# Fitting a nanobody to a bacterial cytoplasmic protein

The target, a bacterial cytoplasmic protein, presents a site where aromatic and aliphatic side chains lie beside acidic residues and loop backbone. A binder must cover the greasy surface without stranding polar groups that would otherwise bond to water.

Target sequence: MSVFDLSEDHPLRLAHKKSSNHRADIERSQRCGCFFCKKTFGPDQIVDWVDEDSTALCPECGIDSVIGDASDVQITKAFLEEMHTAWFAVS

Starting nanobody (VHH): EVQLVESGGGLVQPGGSLTLSCAASGSISSFLIIAWYRQAPGKKRELVAGIFSSGRLNYMDSVKGRFTISRDNAKNSVYLQMNSLRAEDTAVYYCAALRYEDGILRVIYWGQGTLVTVSS

In silico complex, binder last:
């Protein structure tokens, strides 16, 4: 089952929308996480941006799958694992 | 239309080594990442290691220092060298090819998997 079979207001889809064009949220965050590599880091560790400097790249793996905790999510191991599974691990 | 075929799985004792191979039937040069995933019984499929088109490598924390991912472009193949194997490494290992489609990074192809069993 693809994540695209979920409604657009499903929590996993809403969270994915917070992974791009999100610089204001990132700059207000205390903790960020990458749901591709599942590493966490402070926003000051982010050095590369895309989408006219509005979207963060993960400082560990370089993928644009970063979410900051100012996006109304807790950046936990379980959250990042659930996001990774939904977006990258379901066949 | 790329097929990914894993091989090299088997039964091995704790502390042993195995090399997994992922042979592609078509060019893998258009993919950003070729990755190894694994799935133990009753568990979710999890990323183990990835090799990027740039040559950058990524490993899950529990395998770092024990596993090495590599690529042989002439053979159109990706490998996972697994050393110091532990019981918790028992799983079916899958090769995956990822690229952006419509601005979203996605797995485009999965292999069928190869079973690794680590048991004393």
């Amino acid at each position: 089952m693809s994540v695209f079979d979920l409604s657009e207001d499903h929590p996993l889809r809403l969270a994915h929308k917070k992974s791009s064009n999100h610089r204001a949220d990132i700059e207000r965050s205390q903790r960020c996480g990458c749901f591709f590599c599942k590493k966490t880091f402070g926003p000051d560790q982010i050095v590369d941006w895309v989408d006219e400097d509005s979207t963060a790249l993960c400082p560990e793996c370089g993928i644009d799958s970063v979410i900051g905790d100012a996006s109304d999510v807790q950046i936990t191991k379980a959250f990042l694992e659930e996001m990774h599974t939904a977006w990258f691990a379901v066949s | 239309e790329v097929q990914l075929v894993e091989s090299g799985g088997g039964l091995v004792q704790p502390g042993g080594s195995l090399t997994l191979s992922c042979a592609a039937s078509g060019s893998i040069s258009s993919f950003l990442i070729i990755a190894w995933y694994r799935q133990a019984p009753g568990k979710k499929r999890e990323l183990v290691a990835g090799i990027f088109s740039s040559g950058r490598l990524n490993y899950m924390d529990s395998v770092k220092g024990r596993f090495t991912i590599s690529r042989d472009n002439a053979k159109n193949s990706v490998y996972l060298q697994m050393n110091s194997l532990r019981a918790e490494d028992t799983a079916v290992y899958y090769c995956a090819a990822l690229r952006y489609e419509d601005g979203i990074l996605r797995v485009i192809y999965w292999g069928q998997g190869t079973l690794v069993t680590v048991s004393s």

All structures and binding effects here are computed, not measured. Numbering runs sequentially along each chain rather than following an antibody scheme. Mutations are always in the binder, and each round is compared with the parent, the best design so far.

Initially, the binder's CDR1 loop meets target Phe36 and Ile63, CDR2 lies along the target loop from Glu60 to Ile63, and CDR3 reaches target Phe4, Phe36, Ile63, Asp64, Trp87 and Phe88. Framework residues also take part.

## Around target Phe36, Ile63 and Asp64

Round 1. Provided N58F+L98G is present, the binder's hold is predicted to loosen greatly. In the parent, CDR2 Asn58 grazes target Cys37 and Cys61, while CDR3 Leu98 rests on target Phe36. The variant cannot be placed reliably, perhaps because glycine removes that hydrophobic cover and makes CDR3 more flexible.

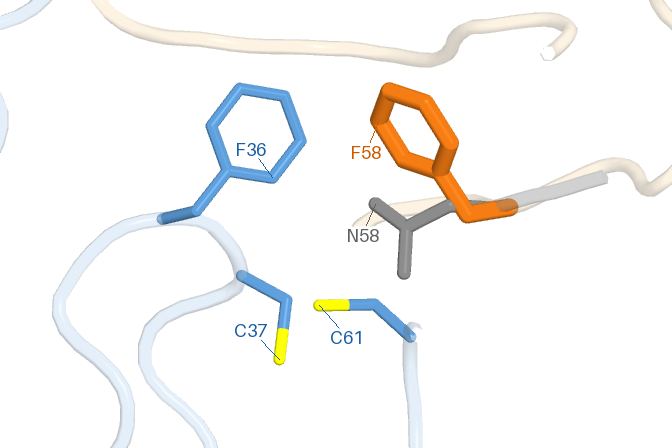
N58F laid onto the parent's pose, with the old side chain gray, the new one orange, and target Phe36, Cys37 and Cys61 blue. Dashes in these pictures mark polar contacts in a single prediction; the description keeps to bonds found in a majority of the models.

Round 2. N58F+Y100R is expected to weaken binding. Binder Phe58 gains packing against target Phe36 and Cys61. In CDR3, Tyr100 both hydrogen-bonds to target Asp64 and lies against it, whereas arginine forms a salt bridge. An exposed charge pair may not repay the lost ring, although the two mutations are not separated.

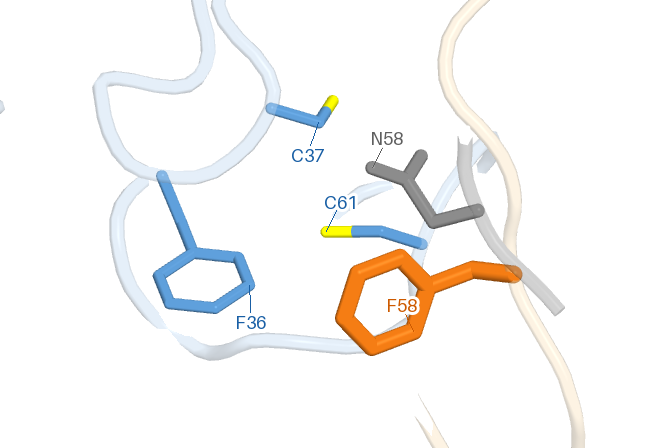
N58F beside target Phe36, Cys37 and Cys61.

Round 3. With L32Y+F52L in place, the binder is predicted to outperform the parent, and both mutations carry forward. CDR1 residue 32 and CDR2 residue 52 each keep contact with target Ile63. The smaller Leu52 leaves target Cys61, where binder Asn58 now settles, and binder Arg56 moves its hydrogen bond from the backbone of target Glu60 to that of Pro59. CDR2 may simply sit better against this loop.

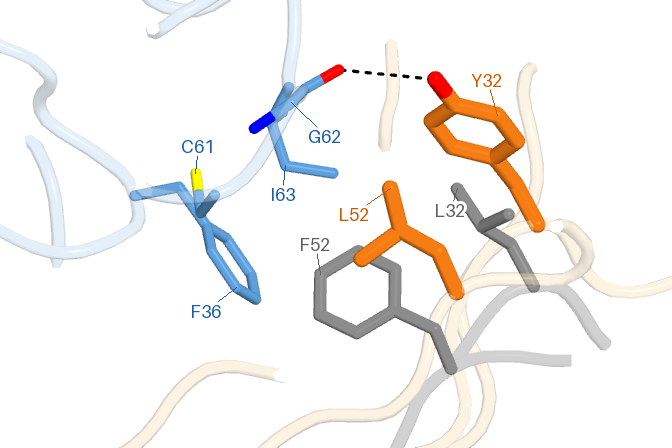
L32Y+F52L with target Phe36, Cys61, Gly62 and Ile63.

Round 4. The computed effect of L57Y+Y100N is a large decrease in binding. CDR2 Leu57 only brushes target Glu60, while binder Tyr100 engages target Asp64. No dependable complex emerges for the variant. Asparagine can donate a hydrogen bond, but may be too short to replace tyrosine's.

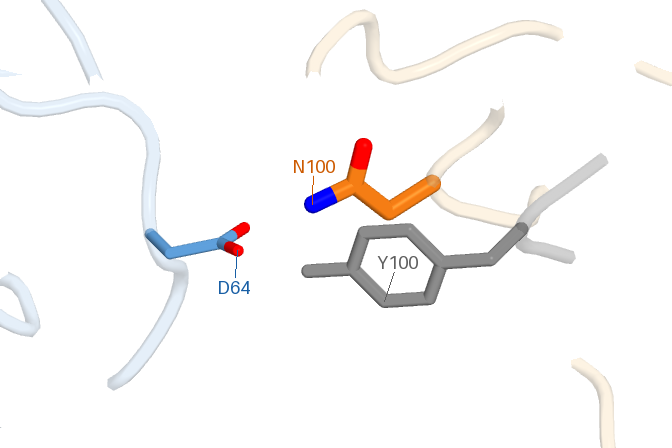
Y100N laid onto the parent's pose near target Asp64.

Round 5. If the binder undergoes I33L+Y100I, its complex is predicted to form far less readily. In the parent, CDR1 Ile33 touches target Phe36 and Ile63; the variant's placement is uncertain. Leucine preserves hydrophobic character, whereas an isoleucine side chain at 100 cannot hydrogen-bond to target Asp64, making that the likelier cost.

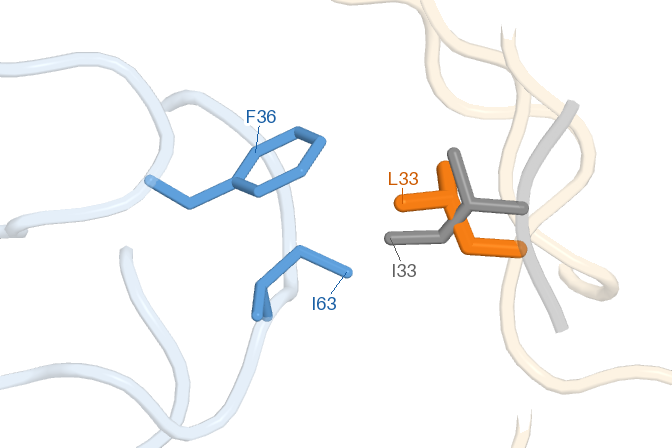
I33L beside target Phe36 and Ile63.

## Between target Cys61 and the helix bearing Phe88

Round 6. Given N58F+V107P, the modelled hold tightens, and this design becomes the parent. Binder Phe58 spans target Phe36 and Cys61, where asparagine reached only the cysteine, and binder Met60 now meets target Cys37. In CDR3, Pro107 keeps valine's contact with target Phe88, while Arg106 gains a hydrogen bond to the backbone of target Ala86. Added aromatic packing plausibly helps, which casts suspicion on Y100R in round 2.

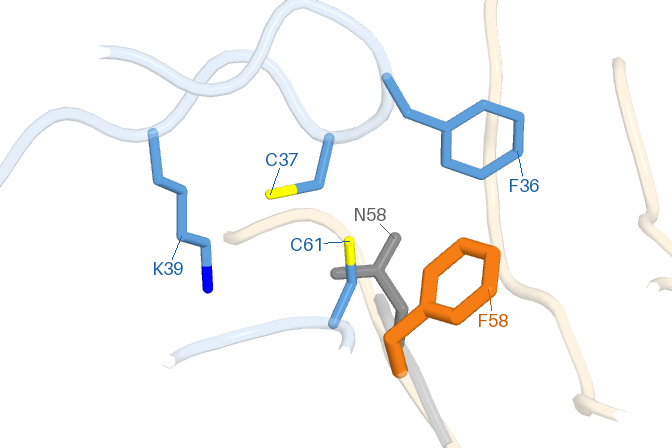
N58F among target Phe36, Cys37, Lys39 and Cys61.

Round 7. L98F+L105S is expected to weaken binding sharply. Binder residue 98 shifts from target Phe36 to Phe88, and Ser105 only skims the target Phe88 ring that leucine covered. Binder Tyr100 also loses its hydrogen bond to target Asp64. Extra bulk in one place and a small polar group in another probably unseat CDR3.

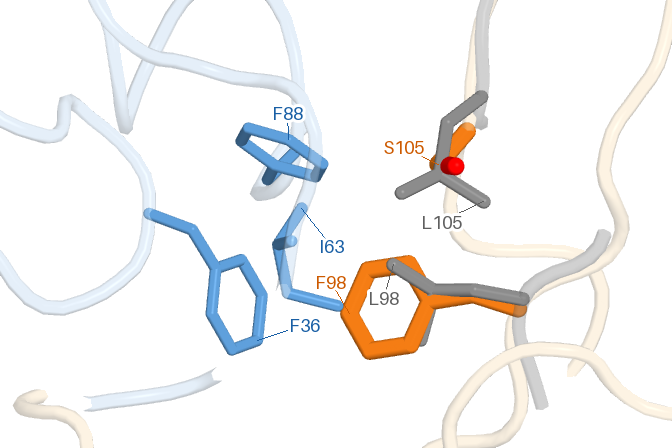
L98F+L105S with target Phe36, Ile63 and Phe88.

Round 8. With L98G+Y100R, predicted binding falls far below the parent's. The mutations remove the leucine on target Phe36 and the tyrosine on target Asp64, and no trustworthy arrangement results. Any attraction between arginine and aspartate seems insufficient to compensate.

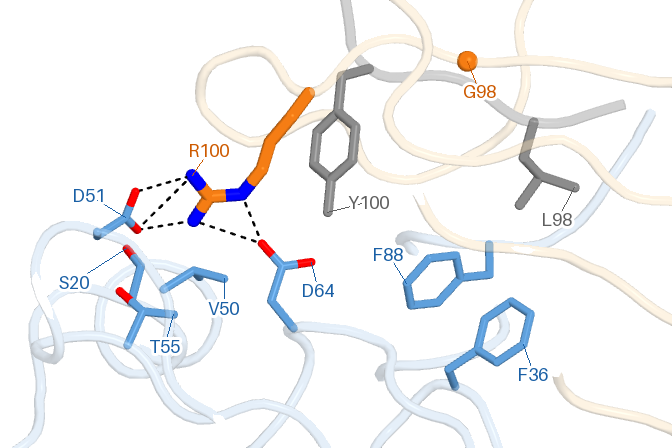
L98G+Y100R with target residues including Phe36, Asp51, Asp64 and Phe88.

Round 9. For F58M+P107I, the predicted change in binding is a decrease. Binder Met58 retains target Phe36 and Cys61 and adds Cys37, while Ile107 stays on target Phe88. However, binder Arg106 loses its hydrogen bonds to the backbone of target Ala86 and Trp87. The cost could lie there or in exchanging a flat ring for a flexible chain.

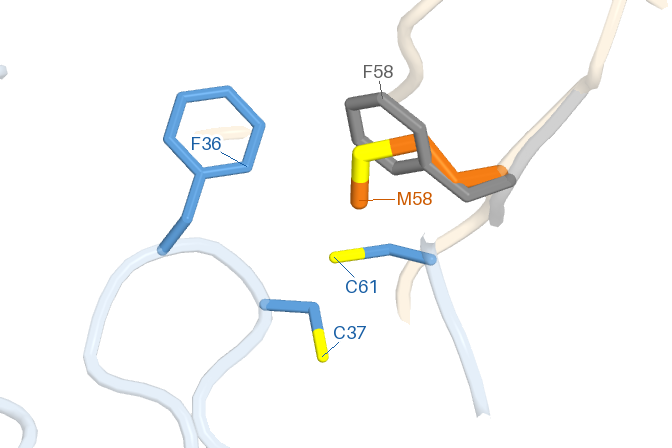
F58M beside target Phe36, Cys37 and Cys61.

Round 10. If the binder takes I34M+Y100R+P107I, the complex is expected to form less readily. CDR1 residue 34 has no stable target contact either way. Binder Arg100 again trades tyrosine's interactions for a salt bridge to target Asp64, and Ile107 remains on target Phe88. Framework Tyr37 and Trp110 both leave target Ala89, suggesting a disturbance beyond the mutated positions.

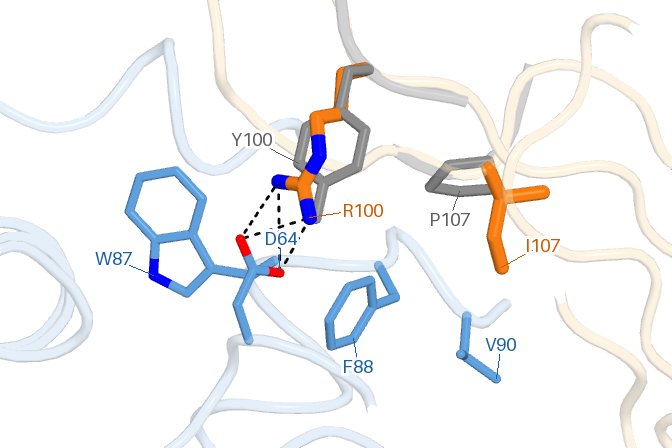
Y100R+P107I with target Asp64, Trp87, Phe88 and Val90.

## The target loop from Pro59 to Asp64 and its neighbours

Round 11. Provided L52Q+R56M is present, the hold is predicted to loosen. Binder Gln52 keeps target Ile63 and adds a hydrogen bond to the backbone of target Cys61. Binder Met56 lies against the loop but cannot reproduce arginine's bonds to the backbone of target Pro59 and Glu60. Backbone carbonyls need donors, and the new bond may not offset those lost.

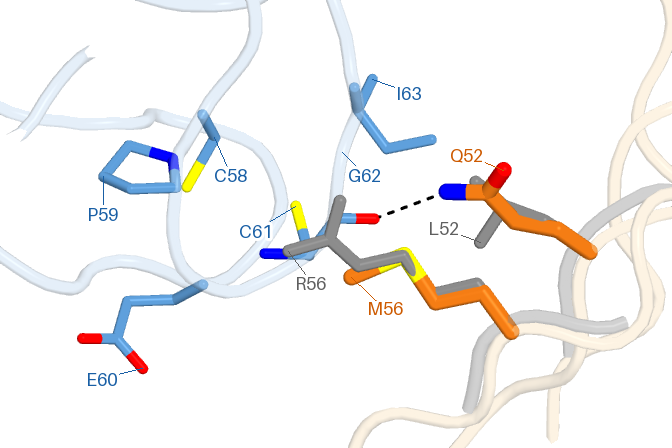
L52Q+R56M along target Cys58 through Ile63.

Round 12. I33L+L57N+I108V is expected to improve binding, and all three mutations pass into the parent. Binder Leu33 touches target Phe36 and Ile63 as isoleucine did, while binder residues 57 and 108 make no lasting target contact before or after. Binder Tyr32 gains a hydrogen bond to the backbone of target Gly62, and Phe58 reaches target Ile63. The benefit may be indirect, and no single mutation can claim it.

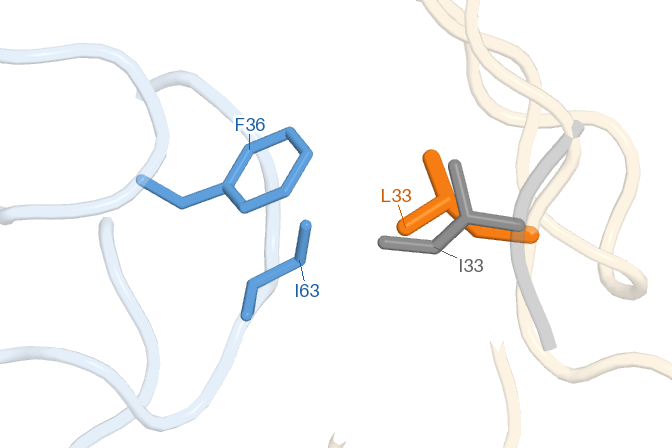
I33L next to target Phe36 and Ile63.

Round 13. With R56F+P107I in place, the binder is predicted to underperform the parent. Binder Phe56 rests against target Glu60 and Cys61 but lacks arginine's hydrogen-bond donors. Binder Ile107 keeps target Phe88, yet the framework contacts with target Ala89 disappear again. Either loss could matter.

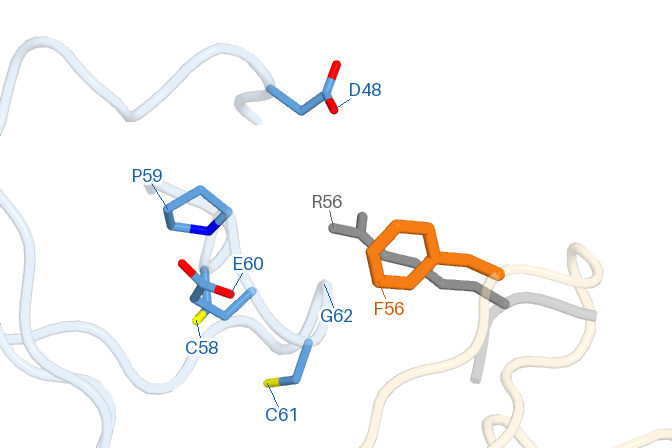
R56F near target Asp48 and Cys58 through Gly62.

Round 14. The computed result of L52F+L98D is a steep drop in binding. The parent's Leu52 and Leu98 touch target Gly62 and Phe36, respectively, and the variant finds no convincing orientation. Burying aspartate against an aromatic ring is probably costly, since it sheds water without gaining a countercharge.

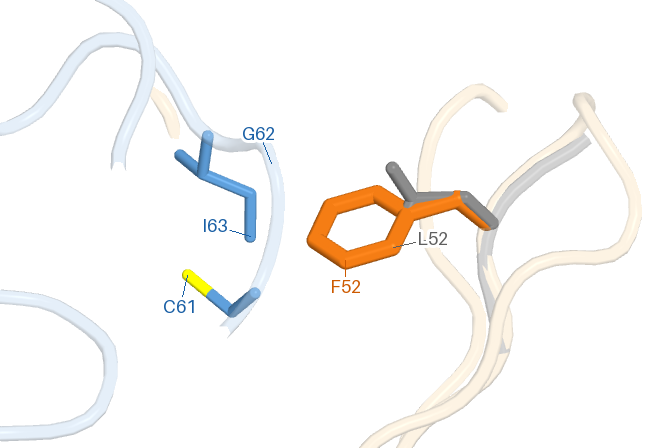
L52F laid onto the parent's pose near target Cys61, Gly62 and Ile63.

Round 15. If the binder undergoes Y32L+L33W+L98F, the modelled complex forms much less readily. Leucine lacks the hydroxyl of binder Tyr32, which hydrogen-bonds to the backbone of target Gly62, and large rings replace both mutated leucines at target Phe36. Crowding is plausible, though there is no reliable structure to confirm it.

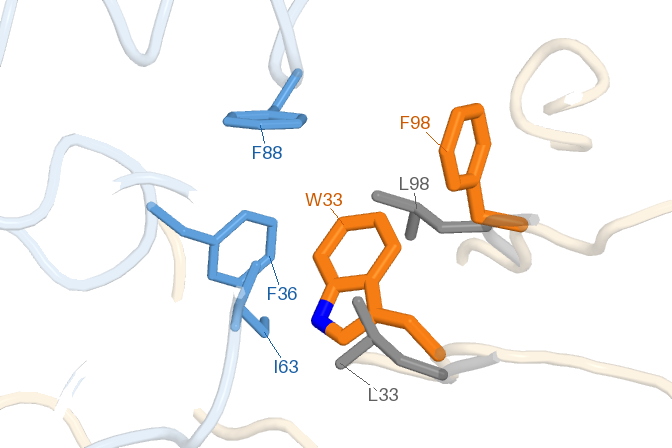
L33W+L98F laid onto the parent's pose near target Phe36, Ile63 and Phe88.

Round 16. Given L52W+R56S+Y100F, the predicted hold loosens greatly. Tryptophan adds bulk where leucine meets target Gly62, serine lacks arginine's reach toward the target backbone, and phenylalanine has no hydroxyl for target Asp64. With the variant's position unresolved, any of these could contribute.

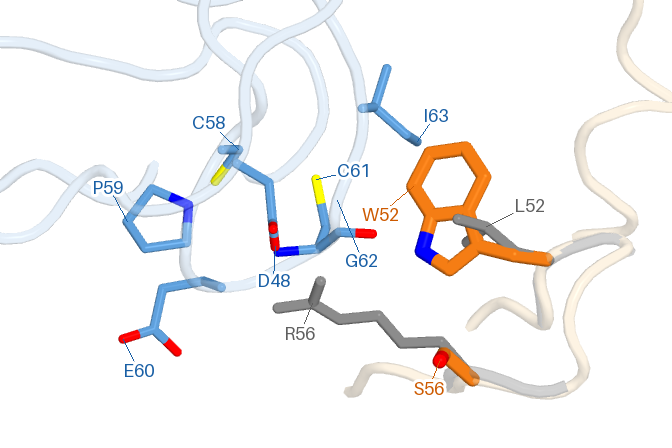
L52W+R56S laid onto the parent's pose near target Asp48 and Cys58 through Ile63.

## The rings of target Phe36 and Phe88

Round 17. F58W+L105I+P107V is expected to weaken binding substantially. Binder Trp58 keeps target Phe36 and Cys61 but loses Ile63, while binder Leu33 and Leu52 also lose contacts with that target loop. Binder Ile105 still covers target Phe88, which Val107 scarcely reaches. The larger indole may push its neighbours away.

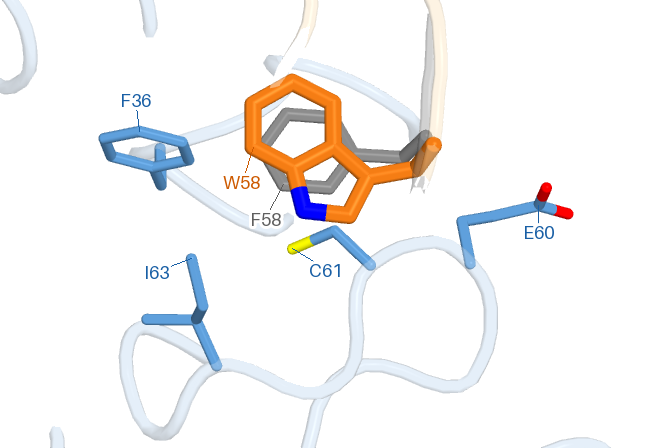
F58W among target Phe36, Glu60, Cys61 and Ile63.

Round 18. With N57L+P107V, predicted binding roughly matches that of the parent, which is retained. Binder residue 57 still makes no stable target contact, and Val107 meets target Phe88 as proline does. Proline thus appears dispensable, pointing toward N58F as the likelier source of the gain in round 6.

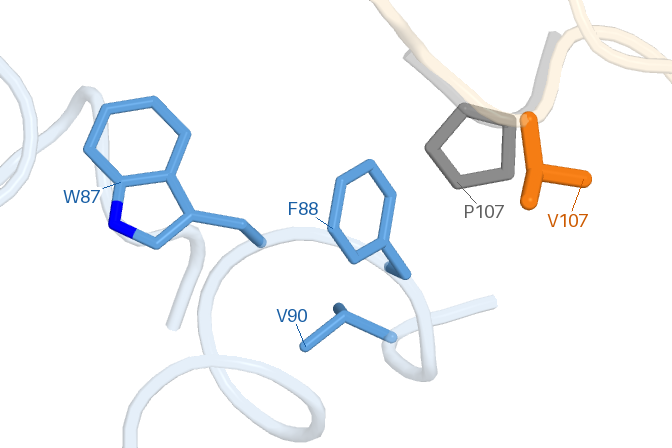
P107V beside target Trp87, Phe88 and Val90.

## The whole interface

The best design comes from round 12. It carries L32Y+I33L+F52L+L57N+N58F+V107P+I108V, has a confidently modelled interface, and is predicted to bind far better than the starting nanobody.

Its sequence: EVQLVESGGGLVQPGGSLTLSCAASGSISSFYLIAWYRQAPGKKRELVAGILSSGRNFYMDSVKGRFTISRDNAKNSVYLQMNSLRAEDTAVYYCAALRYEDGILRPVYWGQGTLVTVSS

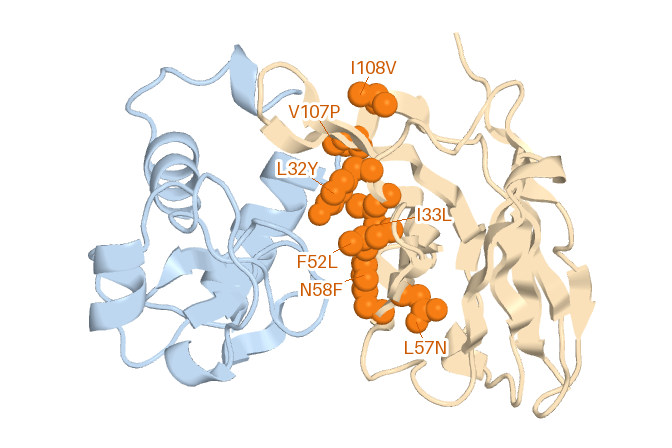
The whole complex, with the target pale blue, the binder pale orange, and side chains that differ from the start as orange spheres.

Because mutations always come in combination, preferences at individual positions remain inferences. The predictions favor closely fitted hydrophobic cover: binder Leu33, Phe58 and Leu98 around target Phe36, and binder Leu105 with proline or valine at 107 against target Phe88. Along the target loop, they favor binder Tyr32 and Arg56 as partners for the backbone, a modest-sized leucine at 52, and Tyr100, which offers both ring and hydroxyl to target Asp64.

Other contacts persist but go untested, including binder Tyr37 and Leu47 on target His84, binder Asp61 with target Lys39, binder Ile104 on target Phe4 and Trp87, and binder Trp110 along the target's C-terminus.

The predictions disfavor designs that replace binder Tyr100, even with a complementary charge, or remove the long hydrogen-bond donor at 56. They also disfavor combinations containing glycine, aspartate or phenylalanine at binder position 98, serine at 105, isoleucine at 107, or tryptophan at 33, 52 or 58. This site appears to reward snug packing that preserves its hydrogen bonds more than it rewards sheer bulk.